The surface this minibinder covers is made largely of β-strands. It offers an exposed strand edge and, beside it, a sheet face where hydrophobic side chains mix with polar and charged ones. The target is a Nudix hydrolase family protein from Bacillales.

The target sequence is: MEFWQGASAVCVNDQRQLLMVKQGTPEEVKTWALPGGGKNKDETIEECCVREVWEETGYIARAIRELHVKHTQIEPFRVQVHYILIEIVGGNINIQDPDDLLSEWNG

The 76-residue binder starts as: GKEIEVKFVPLKEILRAAKEYIKENSEDEDIFKLAEKALKMLEEIEEEEEEEEEEEEEEEELIIAIVIILAYFEFR

The predicted pose of the binder on its target:
């Protein structure tokens, strides 16, 4: 059985609002979820969480502590998701899209 | 490209929506009771702030409850 490990970010502001993202291509059903994704080999789970927040929201975050870990299986994977409390320390100028910004320069 | 919408969503709205969805679509009584408890905790926390008092432990317990509820739906 293969192993998949990822992080989801938990950020609650002073107004008791939770940071969420709604994602999907036009062909997929879009869902609201916590920012997050799979861990790369060369990063920690906290680094993964911060990176995914930046990629998906444009916010620069600092990881505070782990709140919860979910263990499940979706064949062929054993799945482990870490829920990491974060705080926003900057950013949100835009969601980064390097292909849009750099496509003309590469051609 | 991928379309991404970013939003800060009130916890009260999340919990109300989760409670309604669980009521209509789930036989898991424990997760429903957790959603009800979380809503009560949030209401109590809001009342304490009006009375000039807050406890960090109550807020942490609420946040953990919300994470458990959201995790219940993830990878279903």
């Amino acid at each position: 059985m293969e192993f998949w490990q990822g992080a989801s970010a938990v950020c609650v502001n002073d107004q008791r609002q939770l940071l969420m993202v709604k994602q999907g291509t036009p062909e997929e059903v879009k869902t609201w979820a916590l920012p997050g994704g799979g861990k790369n080999k060369d990063e920690t789970i906290e680094e993964c969480c911060v990176r995914e927040v930046w990629e998906e929201t444009g916010y620069i975050a600092r990881a505070i502590r782990e709140l919860h870990v979910k263990h499940t299986q979706i064949e062929p994977f054993r799945v482990q998701v870490h829920y990491i409390l974060i705080e926003i320390v900057g950013g949100n100028i835009n969601i980064q899209d390097p292909d849009d910004l750099l496509s003309e320069w590469n051609g | 490209g991928k379309e991404i919408e970013v939003k800060f969503v009130p916890l009260k709205e999340i919990l109300r929506a989760a409670k309604e969805y669980i009521k209509e679509n789930s036989e898991d009584e424990d997760i429903f009771k957790l959603a009800e408890k979380a809503l009560k905790m949030l209401e109590e926390i809001e009342e304490e702030e009006e009375e000039e008092e807050e406890e960090e432990e109550e807020e942490e317990e609420l946040i953990i409850a919300i994470v458990i509820i959201l995790a219940y739906f993830e990878f279903r």

Every structure and outcome here comes from a prediction model, and none has been measured in an experiment. At the start, the binder's first strand pairs with the target's strand edge through backbone hydrogen bonds, its first helix begins beside target Arg16, and its third helix lies across the sheet.

What happens with Glu60Phe, in the binder's third helix? Predicted affinity stays about the same. The glutamate forms a salt bridge with target Arg65, whereas the phenylalanine rests against Arg65 and Leu67. Trading charge pairing for nonpolar contact seems to be an even exchange, and the edit is not kept.

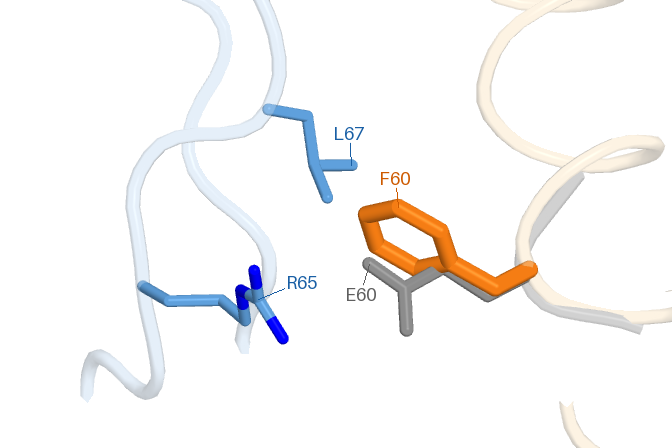
Glu60Phe beside target Arg65 and Leu67, with the old side chain in gray, the new one in orange and target residues in blue. Each close-up shows one of several predicted models, with close polar atoms joined by dashes; a bond that most other predictions lack is treated as absent in the text.

Does Glu3Gln, in the loop before the binder's strand, make a difference? The design ranks about level with the start. Glu3 only grazes target Lys22 and Lys30, and the neutral glutamine makes no lasting contact, so there is probably little to lose.

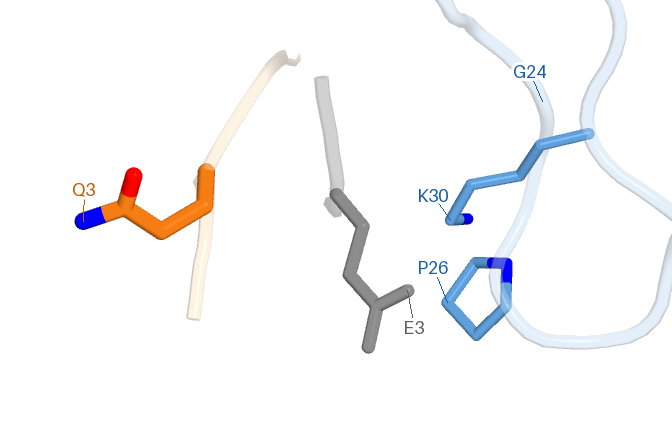
Glu3Gln, shown with target Gly24, Pro26 and Lys30.

How do Glu3Arg, Ile4Glu, Glu5Ile and Leu70Ile fare together? Predicted affinity is essentially unchanged. Arg3 finds no steady partner, and Glu4 still touches target Val21 but brings its negative charge close to target Glu56. Ile5 keeps the backbone hydrogen bond to target Lys22 while losing contact with Trp32, and Ile70 meets target Leu34 as the leucine does. The preserved strand pairing may be why these edits are tolerated.

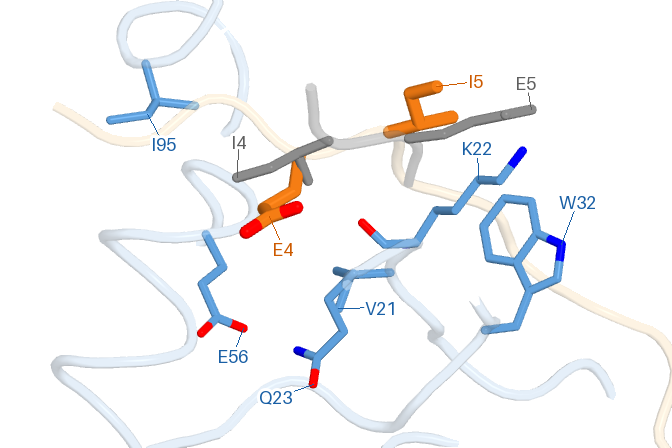
Glu5Ile and Ile4Glu near target Val21, Lys22, Trp32 and Glu56.

What about Glu3Ala, Lys7Gln, Leu11Pro and Ala71Gly? This design ranks far worse than the start. Leu11 makes a backbone hydrogen bond with target Arg16, which disappears with proline, a residue that has no amide hydrogen to donate. Gly71 loses the alanine's contact with target Tyr83, and glycine also tends to loosen helices. Gln7 preserves the lysine's contacts, while Ala3 takes over target Val21 and Glu56 from binder Ile4. The proline and glycine are the likeliest culprits, though neither is tested alone.

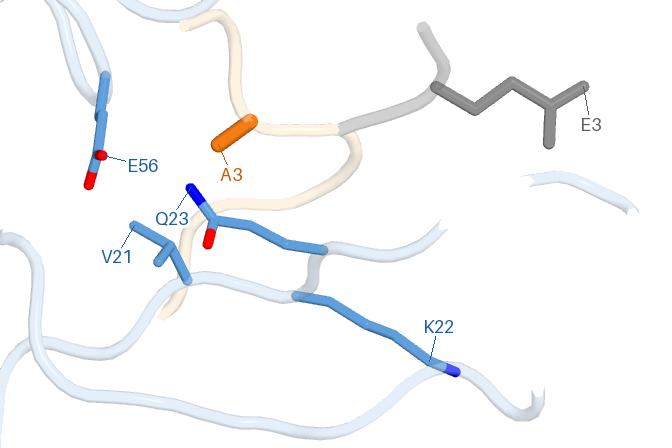
Glu3Ala near target Val21 and Glu56, with the old binder laid onto the new pose.

Where do Glu3His and Ile68Asn leave the binder? Its predicted affinity is much as before. His3 only brushes target Lys22. In the third helix, Ile68 sits against target His68, and the polar asparagine hardly reaches it, which suggests that this contact carries little weight.

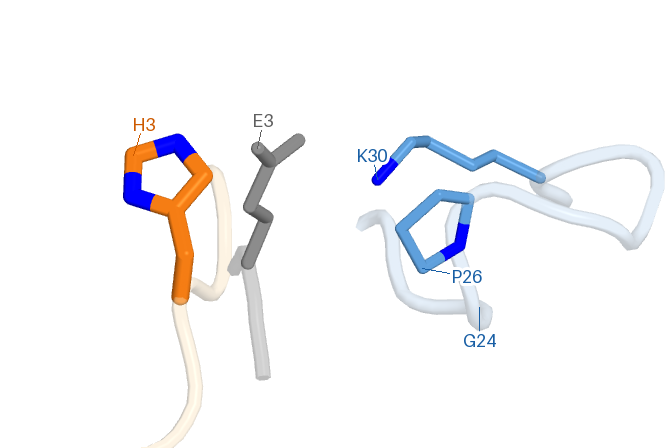
Glu3His, shown with target Gly24, Pro26 and Lys30.

What does Ile4Leu do in the binder's strand? It is expected neither to help nor to hurt. The isoleucine lies against target Val21, Gln23 and Glu56, while the leucine makes only glancing contact around target Thr57 and Ile95. The contacts do not explain why that loss costs so little.

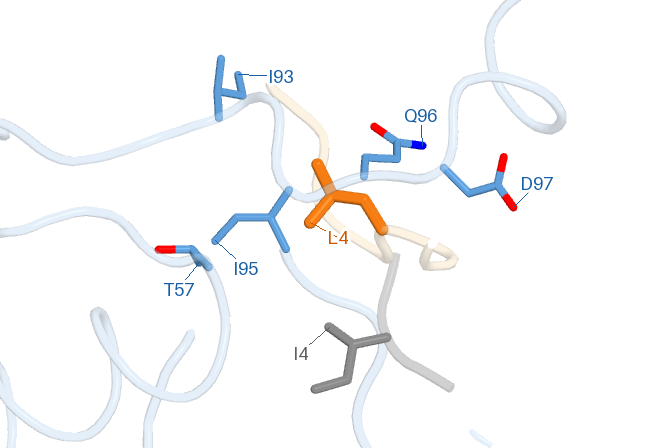
Ile4Leu near target Thr57, Ile95, Gln96 and Asp97, with the old binder laid onto the new pose.

How does a design with Lys7Leu, Leu11Asp, Glu54Trp and Phe75Val compare? It ranks about the same as the start. Leu7 keeps the backbone bond to target Met20 and the contact with Trp32, and also reaches Lys22. Trp54 stays peripheral. Val75 retains target Ile74 but loses the phenylalanine's reach to Trp4, Val79 and Val81. Asp11, unlike proline, preserves the backbone bond to target Arg16, which fits the idea that this bond matters.

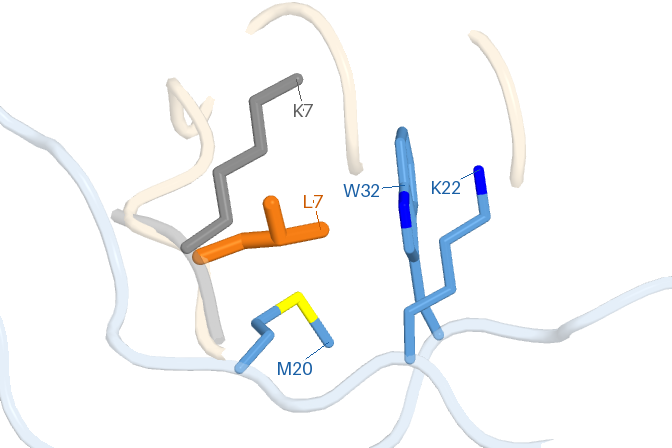
Lys7Leu beside target Met20, Lys22 and Trp32.

What comes of Lys7Val, Val9Met, Glu59Leu and Glu74Pro? Predicted affinity holds roughly steady. Both strand edits keep their backbone bonds, and the longer Met9 adds contact with target Trp32. Leu59 gives up a salt bridge to target Arg16, as does binder Glu49, but binder Glu55 forms one instead. Pro74 loses the hydrogen bonds to target Lys70 and Tyr83. Gains and losses may be cancelling out.

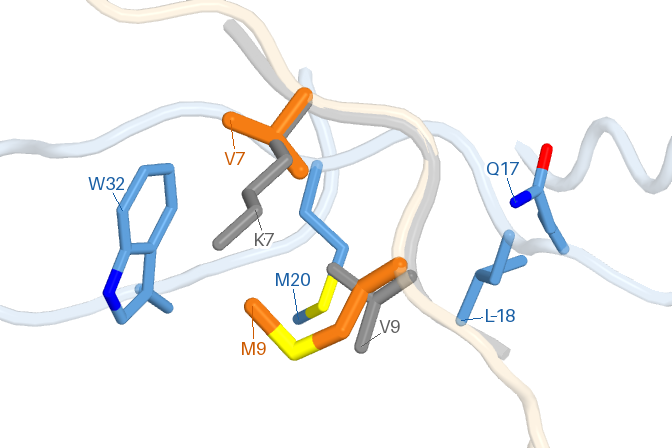
Val9Met and Lys7Val with target Leu18, Met20 and Trp32.

Do Glu3Ala, Ile4Gly, Phe8Leu and Phe75Ile move the ranking? Not appreciably, so the start remains the best design so far. Ala3 has no stable contact, and Gly4 and Ile75 lose nearly all the packing of the residues they replace. Leu8 stays on target Gln17 and Leu19, exchanging its other neighbors for Leu101 and Leu102. The level result is hard to account for from these contacts.

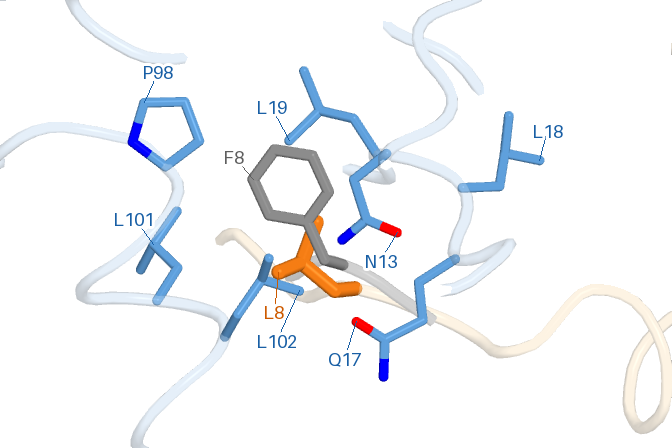
Phe8Leu among target Gln17, Leu19, Leu101 and Leu102.

What is the effect of Leu11Phe, at the start of the binder's first helix? Predicted affinity increases, and this becomes the best design so far. Leucine touches only target Arg16. Phenylalanine keeps that contact and the backbone bond, and also spreads over target Val12, Gln17 and Leu18. Elsewhere, binder Phe8 gains target Cys11 and binder Leu70 gains target Met20. The broad ring probably covers a partly hydrophobic patch that leucine, aspartate and proline cannot span.

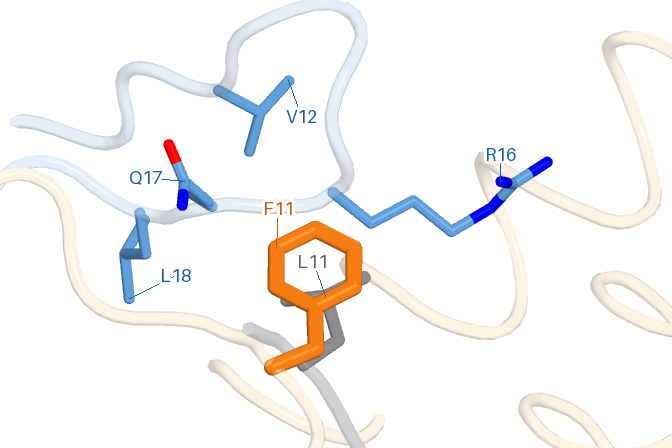
Leu11Phe with target Val12, Arg16, Gln17 and Leu18.

With Phe11 in place, what do Lys2Tyr and Glu3Val do? Together they are expected to help, and both are carried forward. Lys2 has no steady partner, but Tyr2 makes a backbone hydrogen bond with target Gly24 and lies along the loop from Gly24 to Pro26. Val3 gives up the salt bridge to target Lys30 that Glu3 makes in the Phe11 design, settling on target Val21 and Glu56. Binder Ile4 shifts into a backbone bond with target Lys22.

Longer backbone pairing is a plausible reason for the gain, though the credit cannot be divided. A similar shift accompanies Ala3 in the Pro11 design, so the shift itself is unlikely to explain that design's poor ranking.

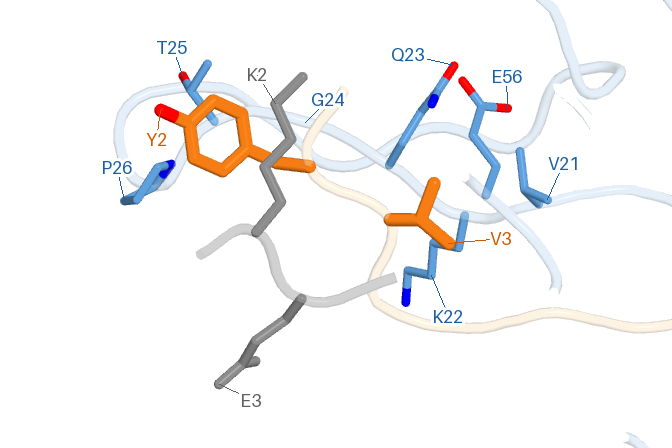
Lys2Tyr and Glu3Val alongside target Val21 through Pro26 and Glu56.

How does the binder respond to Glu13Thr, Ile45Leu, Val67Thr and Ala71Ser? Predicted affinity is higher, and all four edits join the best design so far. Ser71 keeps the alanine's contacts with target Lys70 and Tyr83 and adds a hydrogen bond to target His68. Thr67 stays on Tyr83 but loses the valine's contacts with target Val10 and His68. Thr13 makes no steady contact, and Leu45 only skims target Arg16. Small hydroxyl side chains may suit this polar part of the sheet, but no design isolates their contribution.

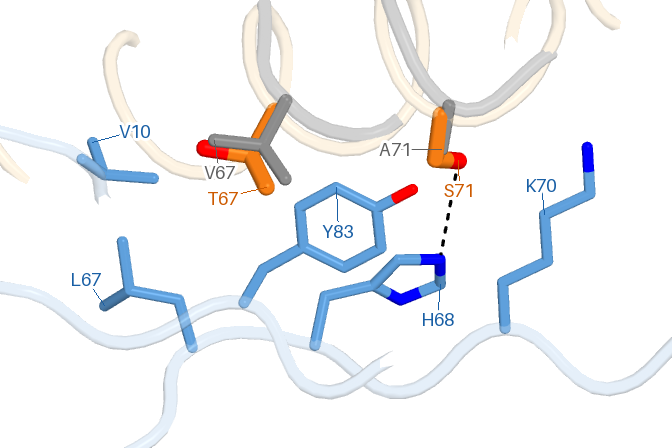
Ala71Ser and Val67Thr near target Val10, His68, Lys70 and Tyr83.

What does Val9Met do as a single edit? The design ranks on a par with the best design so far, and the edit is dropped. Methionine keeps the valine's backbone bond to target Leu18 and its contact with Met20, and extends to Trp32. That extra reach apparently adds little, perhaps because holding a flexible side chain in place has its own cost.

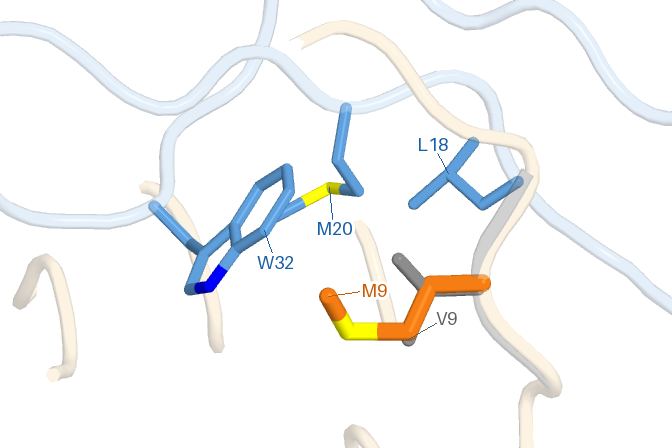
Val9Met beside target Leu18, Met20 and Trp32.

And if Lys7Val accompanies Val9Met? Predicted affinity again hardly moves, so neither is kept. Val7 holds the lysine's backbone bond to target Met20 and its contact with Trp32, which Met9 also reaches. Far along the chain, binder Phe75 loses much of its packing. Position 7 appears to have no special need for a positive charge.

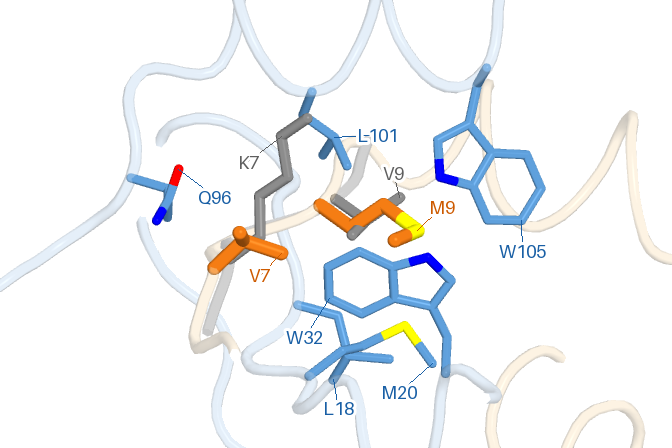
Val9Met and Lys7Val near target Leu18, Met20 and Trp32.

How do Ile4Val, Ile63Leu, Ile64Val and Ile66Val turn out? They are expected to hurt and are left behind. Val4 keeps the isoleucine's contacts, Leu63 reaches target Val10 and Leu67 as well as Val12, and binder positions 64 and 66 remain at the fringe of the interface. Binder Phe11 loses target Gln17, but the contacts offer no clear explanation. One possibility is that the smaller valines, which are poor helix formers, weaken the third helix or its packing within the binder.

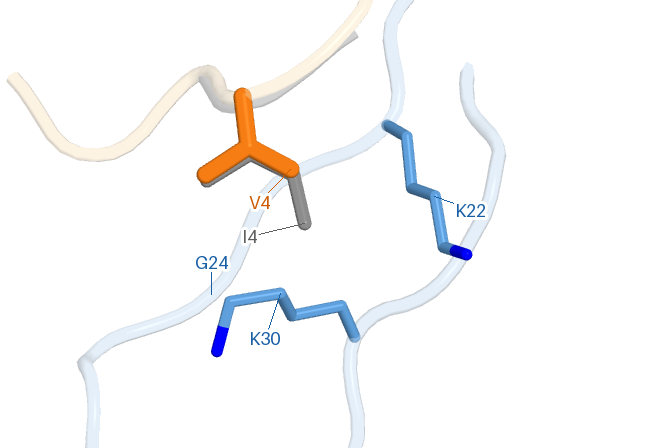
Ile4Val with target Lys22, Gly24 and Lys30.

What does Ile4Glu do alone? Predicted affinity is about the same, and the edit is not adopted. Glutamate keeps the backbone bond to target Lys22 and the contact with Lys30, though it no longer lies snugly against Lys22. The backbone seems to matter more here than the side chain.

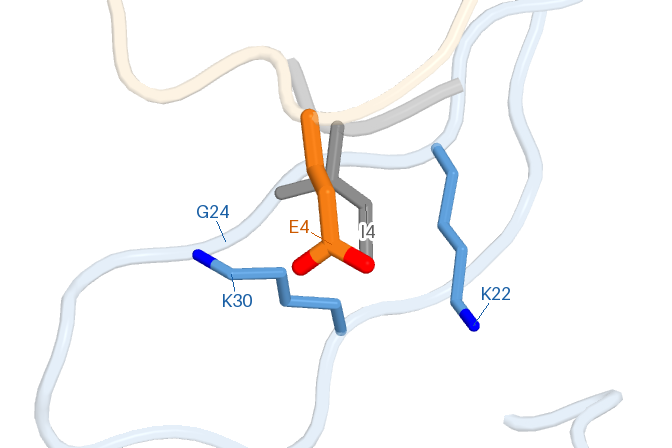
Ile4Glu with target Lys22, Gly24 and Lys30.

The best design overall carries Lys2Tyr, Glu3Val, Leu11Phe, Glu13Thr, Ile45Leu, Val67Thr and Ala71Ser. It ranks far better than the start, and its interface is predicted with confidence.

Its sequence is: GYVIEVKFVPFKTILRAAKEYIKENSEDEDIFKLAEKALKMLEELEEEEEEEEEEEEEEEELIIAITIILSYFEFR

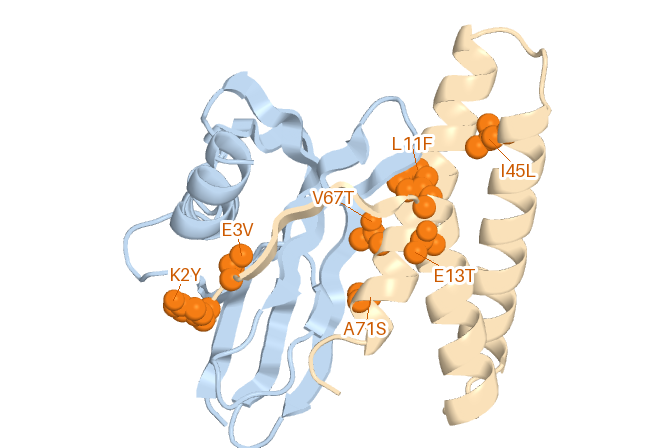
The whole final complex, with the target in pale blue, the binder in pale orange and side chains that differ from the start as orange spheres.

Against this target, the predictions favor a binder that follows the exposed strand edge, with backbone hydrogen bonds from binder positions 2, 4, 5, 7, 9 and 11 to the target stretch between Gly24 and Arg16. Side chains at 4, 5, 7 and 9 can vary. The clearest preference is for phenylalanine at 11, covering target Val12, Arg16, Gln17 and Leu18. Tyrosine at 2 and valine at 3 are favored as a pair, placing an aromatic residue along the target's loop and a small hydrophobic one on its Val21.

Across the sheet, the favored design has hydrophobic Ile63 and Leu70 on target Val12 and Leu34, and small, polar Thr67 and Ser71 by target Tyr83, with the serine bonding to His68. Those two polar edits are supported only as part of a group. Binder glutamates pair with target Arg16 and Arg65, and binder Phe75 covers a hydrophobic patch, although Glu59, Glu60 and Phe75 all appear replaceable. The predictions argue against proline at 11 combined with glycine at 71, and against leucine at 63 combined with valines at 4, 64 and 66, which suggests protecting both the backbone bond to target Arg16 and the stability of the third helix.